The target is a protein-tyrosine-phosphatase from Eubacteriales, possibly one domain of a larger protein.

Target sequence: MNQFVDIHCHILPGVDDGSQTPEETKAMLQKAWDEGIQIMVATPHYHKQRGKNDIELIKKQLLLTRKLAKEVNPKMQICLGMEIYYGEDVPELLKEGRVVSIRKSRYILVEFSPGDEFQYILNAVRKLQMSGHTVIIAHIERYNCLRKDISNVEYLREMGAYLQVNTGSITGSYGRSVKKFLREVLKAHLVQLVGTDAHGSERRTPKMQEAYKEVVKRCGEEYADQIFGQNAKKVLRNEEIDEY

Starting minibinder: DRRRRRRRLRRLMRRFARRLVRRFRRTGNPNLRFRELDRLLEYVRGSASGFGSSEVHRFLAFFFQVVIQALRAQGFPAAAAEVSRRQRRVLSN

A model of the two together, with the target as the first chain:
Amino acid sequence: MNQFVDIHCHILPGVDDGSQTPEETKAMLQKAWDEGIQIMVATPHYHKQRGKNDIELIKKQLLLTRKLAKEVNPKMQICLGMEIYYGEDVPELLKEGRVVSIRKSRYILVEFSPGDEFQYILNAVRKLQMSGHTVIIAHIERYNCLRKDISNVEYLREMGAYLQVNTGSITGSYGRSVKKFLREVLKAHLVQLVGTDAHGSERRTPKMQEAYKEVVKRCGEEYADQIFGQNAKKVLRNEEIDEY
Amino acid sequence: DRRRRRRRLRRLMRRFARRLVRRFRRTGNPNLRFRELDRLLEYVRGSASGFGSSEVHRFLAFFFQVVIQALRAQGFPAAAAEVSRRQRRVLSN
């Protein structure tokens, strides 16, 4: 089961604050392959106020990135999604094709500001679900309202949101308090997906193996295999993720 | 568009009911999590913004029915009866 899927990364060169060059992208792809990542979903930022938001450039860079991935290994697959900063216009932007779901599925990867109130996040999930989409909340460990009260994490699950955490957060790269929070959340099986949130070849690199081993150690191999690959494959096939 | 919203809400309600009953079964607790049920009812009301009151009533009745049927199918008739009593309190007005 060392065939990982990275549902969240910034590997397309020059489209956001991730990779800036094809050379950096190829280095990131090589590191990801060496970590056991065989499928990567490129999720460039969409942000109304701060983003380049150039869907045509994103599509062009996807083709280039797929070519570079073949040079790393012919079995390596690159899919397209977006990391969407939530705003009220997101359902319309999805309809217009200006932001995209993961591999044209019903699944969307959505992020918020770290200080956003829980009710705001909950209302966003409701609105997006009523527009016909299934919400994956990006790097849930980043949000103050969730770290302060794990019952809010449970509530999001009750409302049907899927939860993604960063592999670096699991291994402690973002501090001990975040690592402790994720230990609790993972033991409760509240997470369905992991991603690297990789941004470069030198810092915030694609790392998966260490986090996988940590989750196996604390939560067992079956759960680890689900959140490190099996669930993401269901996302890519537009299938419902089973409850653990 | 209105028909599509109805279908989406019904699909959500079936998903919510399955997950609620699965969690109940997994715990072995004879008491259903009525706090979660009440939260889901409020979610359904909020999601039904723009529908008339009688249609909202039918959505809520549908959700209760799916939960009750799932509990009975899983061998939990006492919990199903509790949900049925809750339905009467919520929907009799």
């Amino acid at each position: 089961m060392n065939q990982f899927v990275d549902i969240h990364c910034h590997i397309l060169p020059g489209v956001d604050d991730g990779s800036q060059t094809p050379e950096e992208t190829k280095a990131m792809l090589q590191k990801a392959w060496d970590e056991g990542i065989q499928i990567m979903v490129a999720t460039p930022h969409y942000h109304k106020q701060r983003g380049k938001n150039d869907i045509e450039l994103i599509k062009k860079q996807l083709l280039l990135t797929r070519k570079l991935a073949k040079e790393v290994n012919p079995k390596m697959q690159i899919c397209l999604g977006m990391e969407i900063y939530y705003g009220e216009d997101v359902p319309e932007l999805l309809k217009e094709g200006r932001v995209v779901s993961i591999r044209k599925s019903r699944y969307i990867l959505v992020e918020f500001s770290p200080g956003d109130e829980f009710q705001y996040i909950l209302n966003a999930v409701r609105k997006l679900q009523m527009s016909g989409h299934t919400v994956i909340i990006a790097h849930i460990e980043r949000y103050n309202c969730l770290r302060k009260d794990i019952s809010n994490v449970e509530y999001l699950r009750e409302m049907g949101a899927y939860l993604q955490v960063n592999t670096g957060s699991i291994t402690g790269s973002y501090g001990r308090s975040v690592k402790k929070f994720l230990r609790e959340v993972l033991k409760a099986h509240l997470v369905q997906l992991v991603g690297t949130d990789a941004h470069g070849s030198e810092r915030r690199t694609p790392k998966m193996q260490e986090a996988y081993k940590e989750v196996v150690k604390r939560c067992g191999e079956e759960y680890a295999d689900q959140i490190f690959g099996q669930n993401a494959k269901k996302v890519l096939r537009n299938e419902e993720i089973d409850e653990y | 568009d209105r028909r599509r919203r109805r279908r989406r809400l019904r699909r959500l309600m079936r998903r919510f009911a399955r997950r609620l009953v699965r969690r109940f079964r997994r715990t072995g607790n004879p008491n259903l999590r009525f706090r979660e049920l009440d939260r889901l009812l409020e979610y359904v009301r909020g999601s039904a913004s723009g529908f008339g009151s009688s249609e909202v009533h039918r959505f809520l009745a549908f959700f209760f029915q799916v939960v009750i049927q799932a509990l009975r199918a899983q061998g939990f008739p006492a919990a199903a009866a509790e949900v049925s009593r809750r339905q009467r309190r919520v929907l009799s007005n």

The site spans the target's helical residues R126, Q129, M130, S131, Y155 and R157 to M159, strand residue Y162, and loop residues G132, G160, E240, E243 and Y244. All structures and changes in binding here are computed, and none has been checked by experiment.

Every mutation is in the binder. Each mutant is made from the working design, the best so far, which is initially the starting sequence.

Q: Binder R8 hydrogen-bonds to the backbone of target M130 and S131, and binder S47 touches M130. With R to Y at position 8 and S to Y at position 47, which is predicted to bind more tightly, mutant or working design?

A: The working design. The mutant has no reliable pose. Two large rings may crowd M130, but their effects cannot be separated.

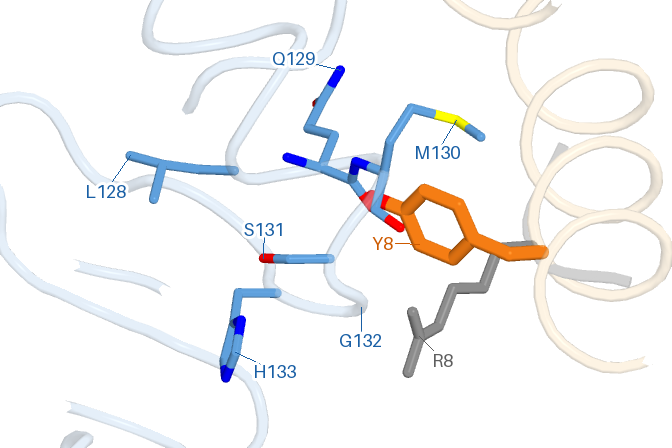
R to Y at position 8, overlaid on the earlier pose near target M130 to G132, with the old side chain gray, the new orange and target residues blue. Throughout, dashed lines are the polar contacts of just the one model drawn; the discussion ignores those that don't recur across predictions.

Q: Binder L9 touches target M130, while binder Y43 lies against target R126 and M159 and hydrogen-bonds to Q129. Should we expect improvement from L to N at position 9 with Y to P at position 43?

A: No, expect a decline. The pose is uncertain. Asparagine gives up hydrophobic surface and proline disrupts helices, so either could be responsible.

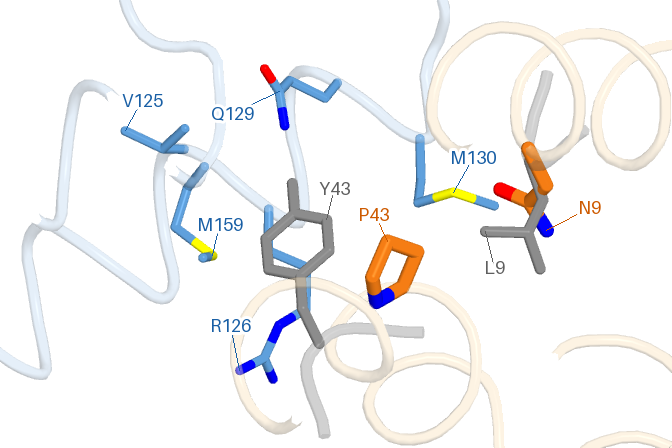
L to N at position 9 and Y to P at position 43, overlaid on the earlier pose near target R126, Q129, M130 and M159.

Q: Binder R5 only grazes target M130. Does R to I at position 5 make the binder stick better in the model?

A: No, predicted binding is worse. No dependable pose emerges, and so faint an original contact does not explain the loss.

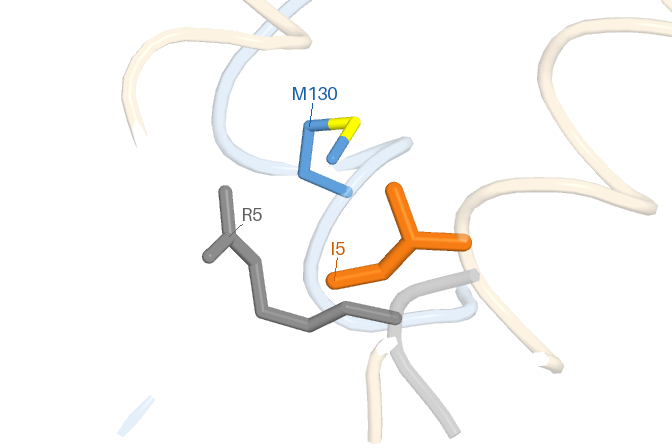
R to I at position 5, beside target M130.

Q: Binder L9 rests on target M130. Does L to M at position 9 damage predicted binding?

A: It does; modelled binding suffers. The mutant cannot be placed with confidence. Methionine is also hydrophobic, so leucine's branched, less flexible shape may matter.

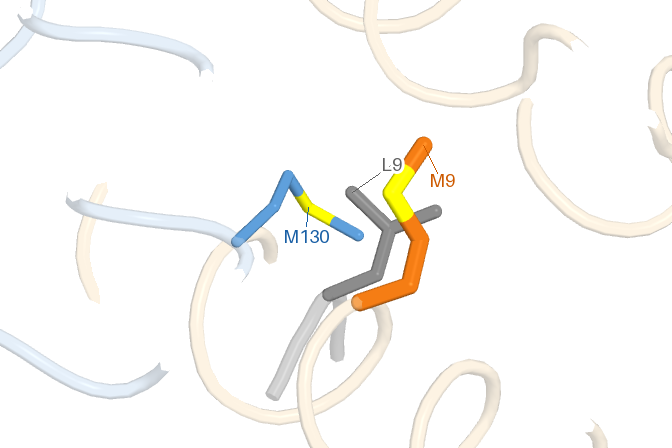
L to M at position 9, beside target M130.

Q: Binder L12 lies against target Q129. After L to I at position 12, how well is the binder expected to bind?

A: Probably less well than before. Its placement is unresolved. Isoleucine branches closer to the backbone, which may suit the helix or this contact less well.

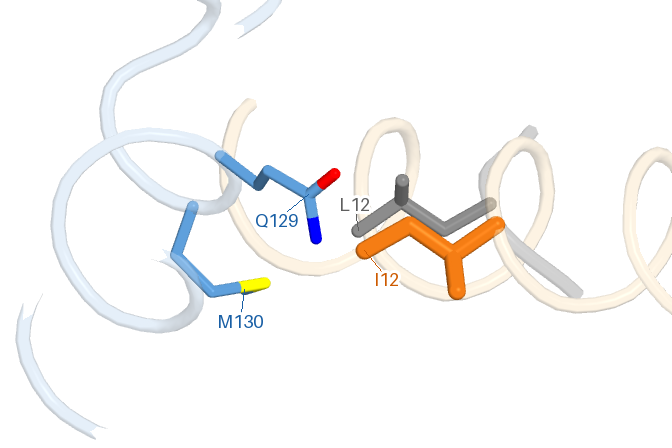
L to I at position 12, overlaid on the earlier pose near target Q129 and M130.

Q: Binder R19 forms a salt bridge with target E243 and hydrogen-bonds to the backbone of target R157, despite their like charges. Does R to Y at position 19 favour or disfavour predicted binding?

A: It disfavours binding in the model. There is no trustworthy pose, but a neutral tyrosine cannot keep the salt bridge, a plausible cost.

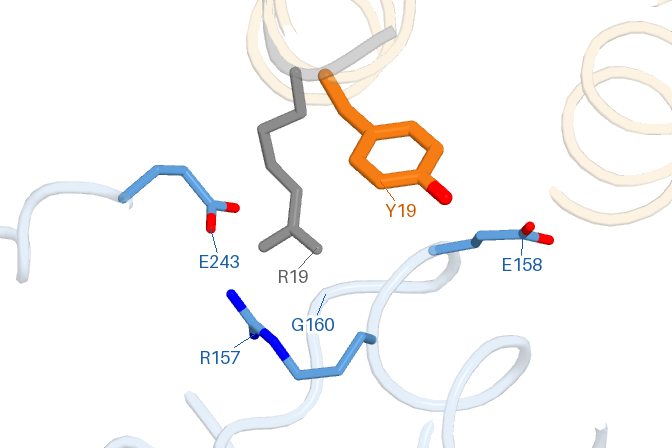
R to Y at position 19, overlaid on the earlier pose near target R157, E158 and E243.

Q: Binder Y43 contacts target R126, Q129 and M159. Compare Y to M at position 43 with the working design: which is predicted to bind more tightly?

A: The working design. The mutant's pose is uncertain. Methionine lacks both the flat ring and the hydroxyl, so it probably cannot reproduce the packing or the hydrogen bond to Q129.

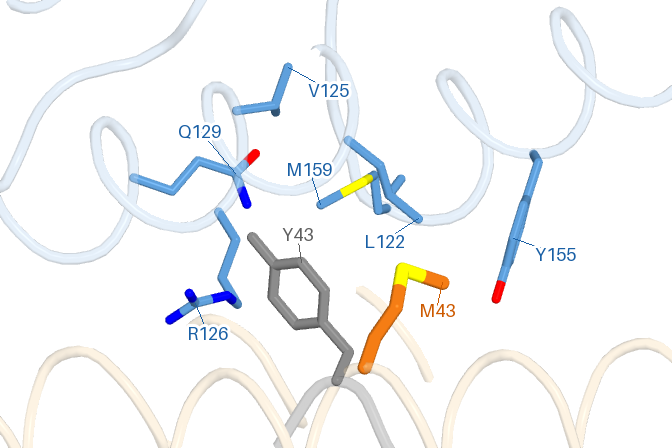
Y to M at position 43, among target R126, Q129 and M159.

Q: Binder R8 bonds to the target backbone at M130 and S131, and binder S47 touches M130. If we introduce R to L at position 8 and S to R at position 47, should we expect improvement?

A: No, expect a decline. No reliable pose is found. Leucine's side chain cannot hydrogen-bond, and arginine could be repelled by target R126, but neither is tested alone.

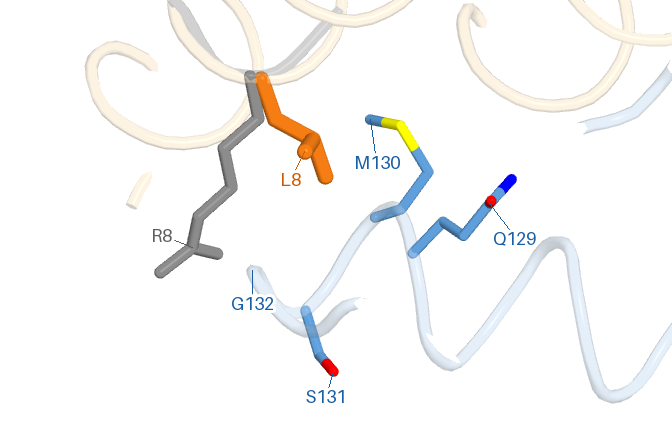
R to L at position 8, overlaid on the earlier pose near target M130 to G132.

Q: Besides its hydrogen bonds to target M130 and S131, binder R8 lies against S131 and G132. Does R to N at position 8 make the modelled binder stick better?

A: Yes, predicted binding improves greatly, and this becomes the working design. N8 keeps the bond to the M130 backbone and nestles against M130 and G132, leaving S131. Binder R15 gains a hydrogen bond to target Y162, and binder Y43 reaches target L122. A short polar side chain may let the helix settle better while still satisfying the backbone.

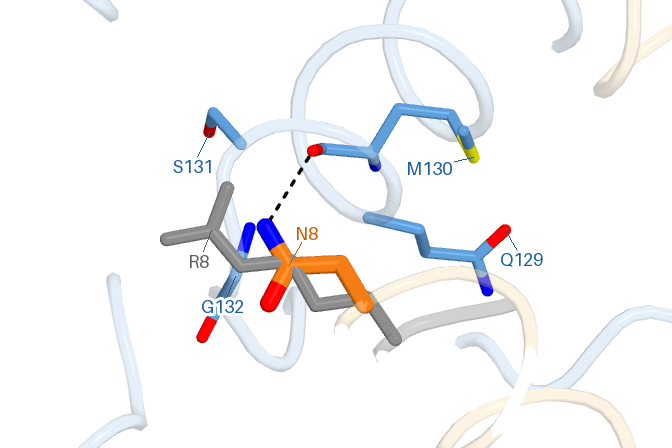
R to N at position 8, beside target M130 to G132.

Q: Binder F16 sits against target M159. Does F to R at position 16 damage predicted binding?

A: It does; modelled binding suffers badly. The pose is unresolved. A charged side chain is probably a poor replacement for a hydrophobic ring beside methionine.

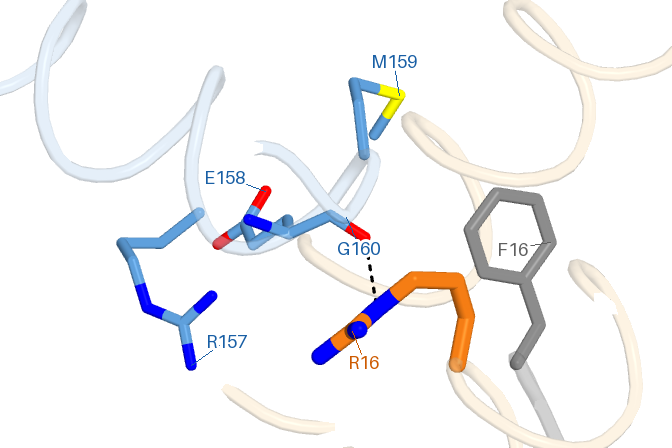
F to R at position 16, near target R157 to G160.

Q: Binder R19 now bonds to the backbone of target R157 and E158 and pairs with E243. After R to Y at position 19 in this design, what binding is expected?

A: Probably much weaker than before. Y19 merely rests on E158. Binder R15 also loses its bonds to target Y162 and E240, and binder L40 leaves target M159, suggesting that R19 steadies the wider interface.

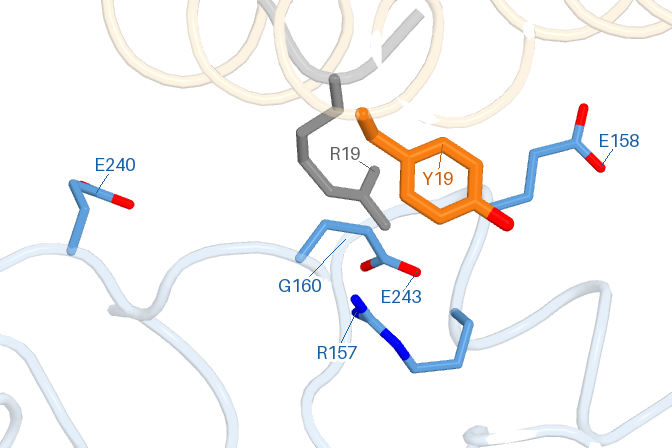
R to Y at position 19, near target R157, E158, E240 and E243.

Q: Binder G46 just brushes target R126, while binder S47 now hydrogen-bonds to R126 and touches both it and M130. Do G to V at position 46 and S to A at position 47 favour predicted binding?

A: They favour it in the model, and both join N8 in the working design. V46 lies against R126, and A47 keeps only the M130 contact. Binder R23 gains a salt bridge to target E243 and binder F51 meets M130, though binder N8 and R15 leave target G132 and G160, respectively. Added nonpolar contact and a steadier helix may outweigh the lost hydrogen bonds, but neither mutation can be credited alone.

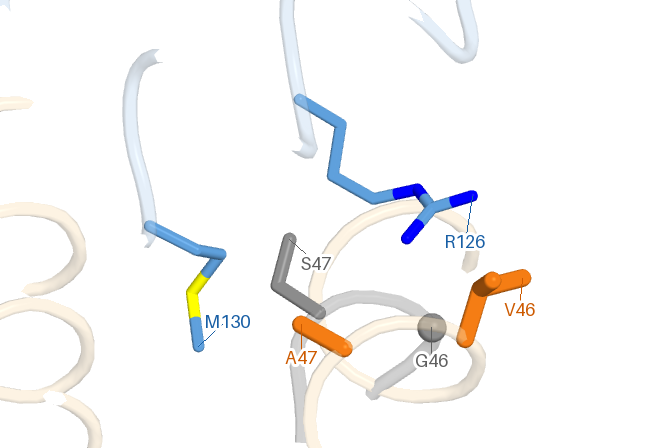
G to V at position 46 and S to A at position 47, beside target R126 and M130.

Q: Binder R14 has no steady target contact, and binder R19 pairs with target E243. With R to K at position 14 and R to Y at position 19, is mutant or working design predicted to bind more tightly?

A: The working design, by a wide margin. The mutant has no dependable pose. Y19 is the likelier cause, given its earlier declines alone.

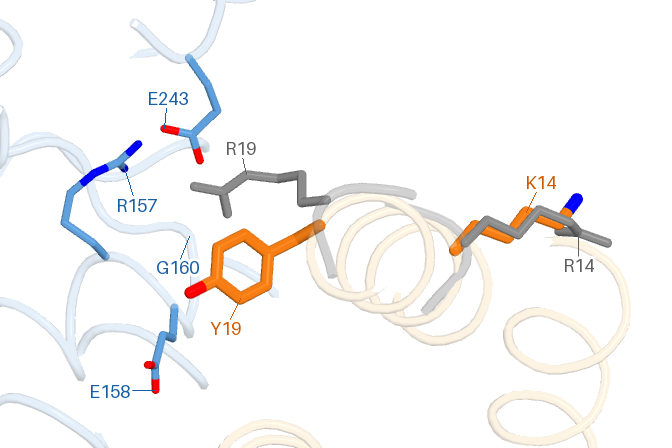
R to Y at position 19, from the mutant with R to K at position 14, overlaid on the earlier pose near target R157 and E243.

Q: Binder F16 touches target M159, and binder R19 pairs with target E243. Should we expect improvement from F to R at position 16 with R to Y at position 19?

A: No, expect a steep decline. R16 bonds to the backbone of target R157 and E158 and touches M159 and G160, while Y19 touches E158 and E243. However, binder R15, R19 and R23 no longer supply salt bridges to target E240 and E243, and the new contacts apparently cannot compensate.

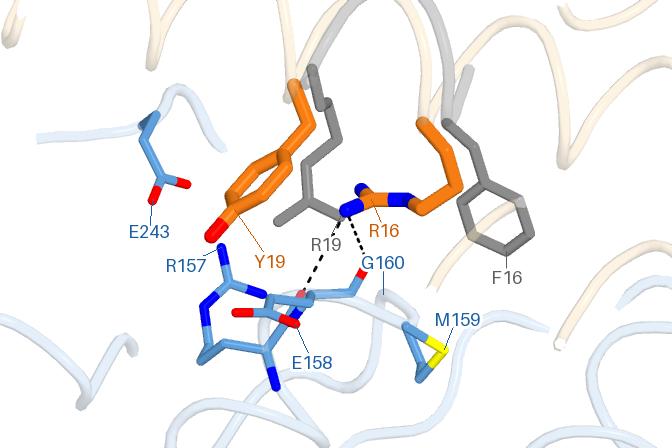
F to R at position 16 and R to Y at position 19, near target R157 to G160 and E243.

Q: Binder R19 pairs with target E243, which binder R22 scarcely reaches. Do R to Y at position 19 and R to K at position 22 make the modelled binder stick better?

A: No, predicted binding is far worse. The pose is uncertain. Lysine retains the charge at position 22, so suspicion again falls on Y19.

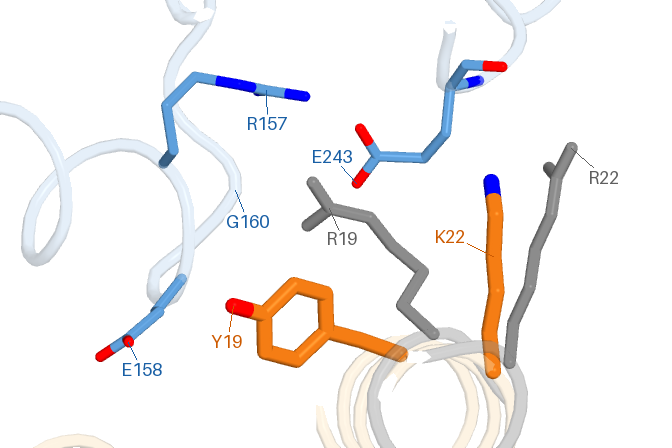
R to Y at position 19 and R to K at position 22, overlaid on the earlier pose near target R157 and E243.

Q: Binder R39 lies against target Y155 and forms a salt bridge with target E158. Does R to F at position 39 damage predicted binding?

A: It does; modelled binding suffers severely. F39 touches target L122, Y155, E158 and M159, but the salt bridge is gone and binder L40 leaves M159. Binder R35 takes up bonds to Y155 and E158, so lost charge pairing is at best a partial explanation.

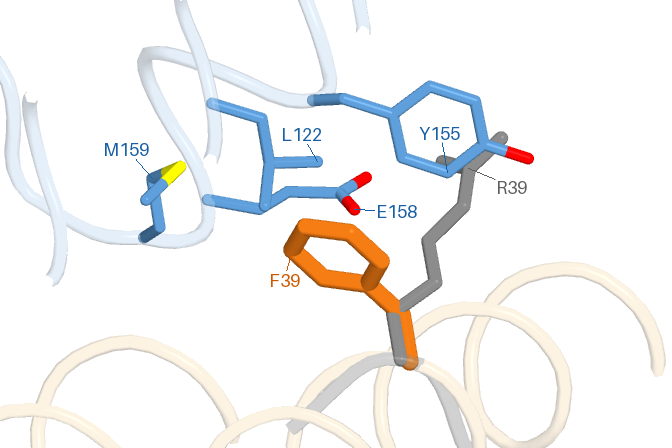
R to F at position 39, among target L122, Y155, E158 and M159.

Q: Binder F16 still rests on target M159. After F to R at position 16 alone in the present design, what binding is expected?

A: Probably far weaker than before. R16 still touches M159, but binder R23 loses its salt bridge to target E243. Touching M159 seems insufficient without a suitably hydrophobic side chain.

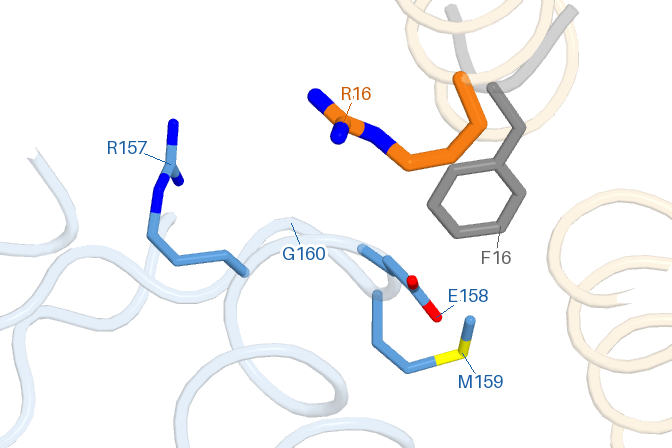
F to R at position 16, near target R157 to G160.

Q: Binder F16 contacts target M159, and binder R23 pairs with target E243. Do F to L at position 16 and R to E at position 23 favour predicted binding?

A: They strongly disfavour it in the model. No reliable pose emerges. Glutamate could repel E243 and leucine may cover M159 less well, but the effects are not separable.

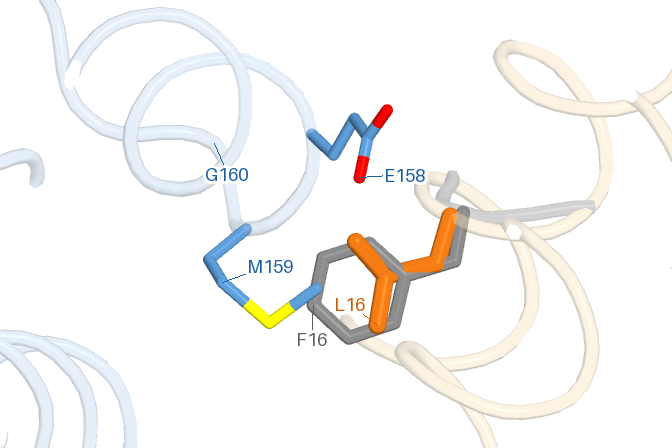
F to L at position 16, overlaid on the earlier pose near target E158 to G160.

The best design overall carries R to N at position 8, G to V at position 46 and S to A at position 47. It is predicted to bind far better than the start, with a confidently modelled interface.

Final sequence: DRRRRRRNLRRLMRRFARRLVRRFRRTGNPNLRFRELDRLLEYVRVAASGFGSSEVHRFLAFFFQVVIQALRAQGFPAAAAEVSRRQRRVLSN

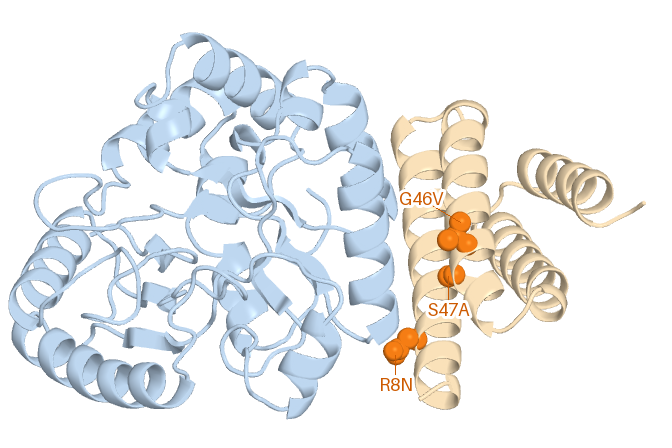
The final complex, with the target pale blue, the binder pale orange and side chains that differ from the start as orange spheres.

The predictions favour a binder that covers the target's two methionines with nonpolar side chains: L9, A47 and F51 at M130, and F16, L40 and Y43 at M159. They favour a short hydrogen-bond donor, binder N8, at the M130 backbone, binder L12 and Y43 at target Q129, and the small nonpolar pair V46 and A47 beside target R126 and M130.

Around these contacts, the modelled interface pairs arginines with the target's glutamates: binder R15 and R18 with E240, R19 and R23 with E243, and R39 with E158. The predictions argue against aromatic replacements for binder R19 or R39, arginine at position 16, and loss of the tyrosine at 43. Even conservative swaps at positions 9 and 12 are disfavoured, as is isoleucine at the peripheral position 5.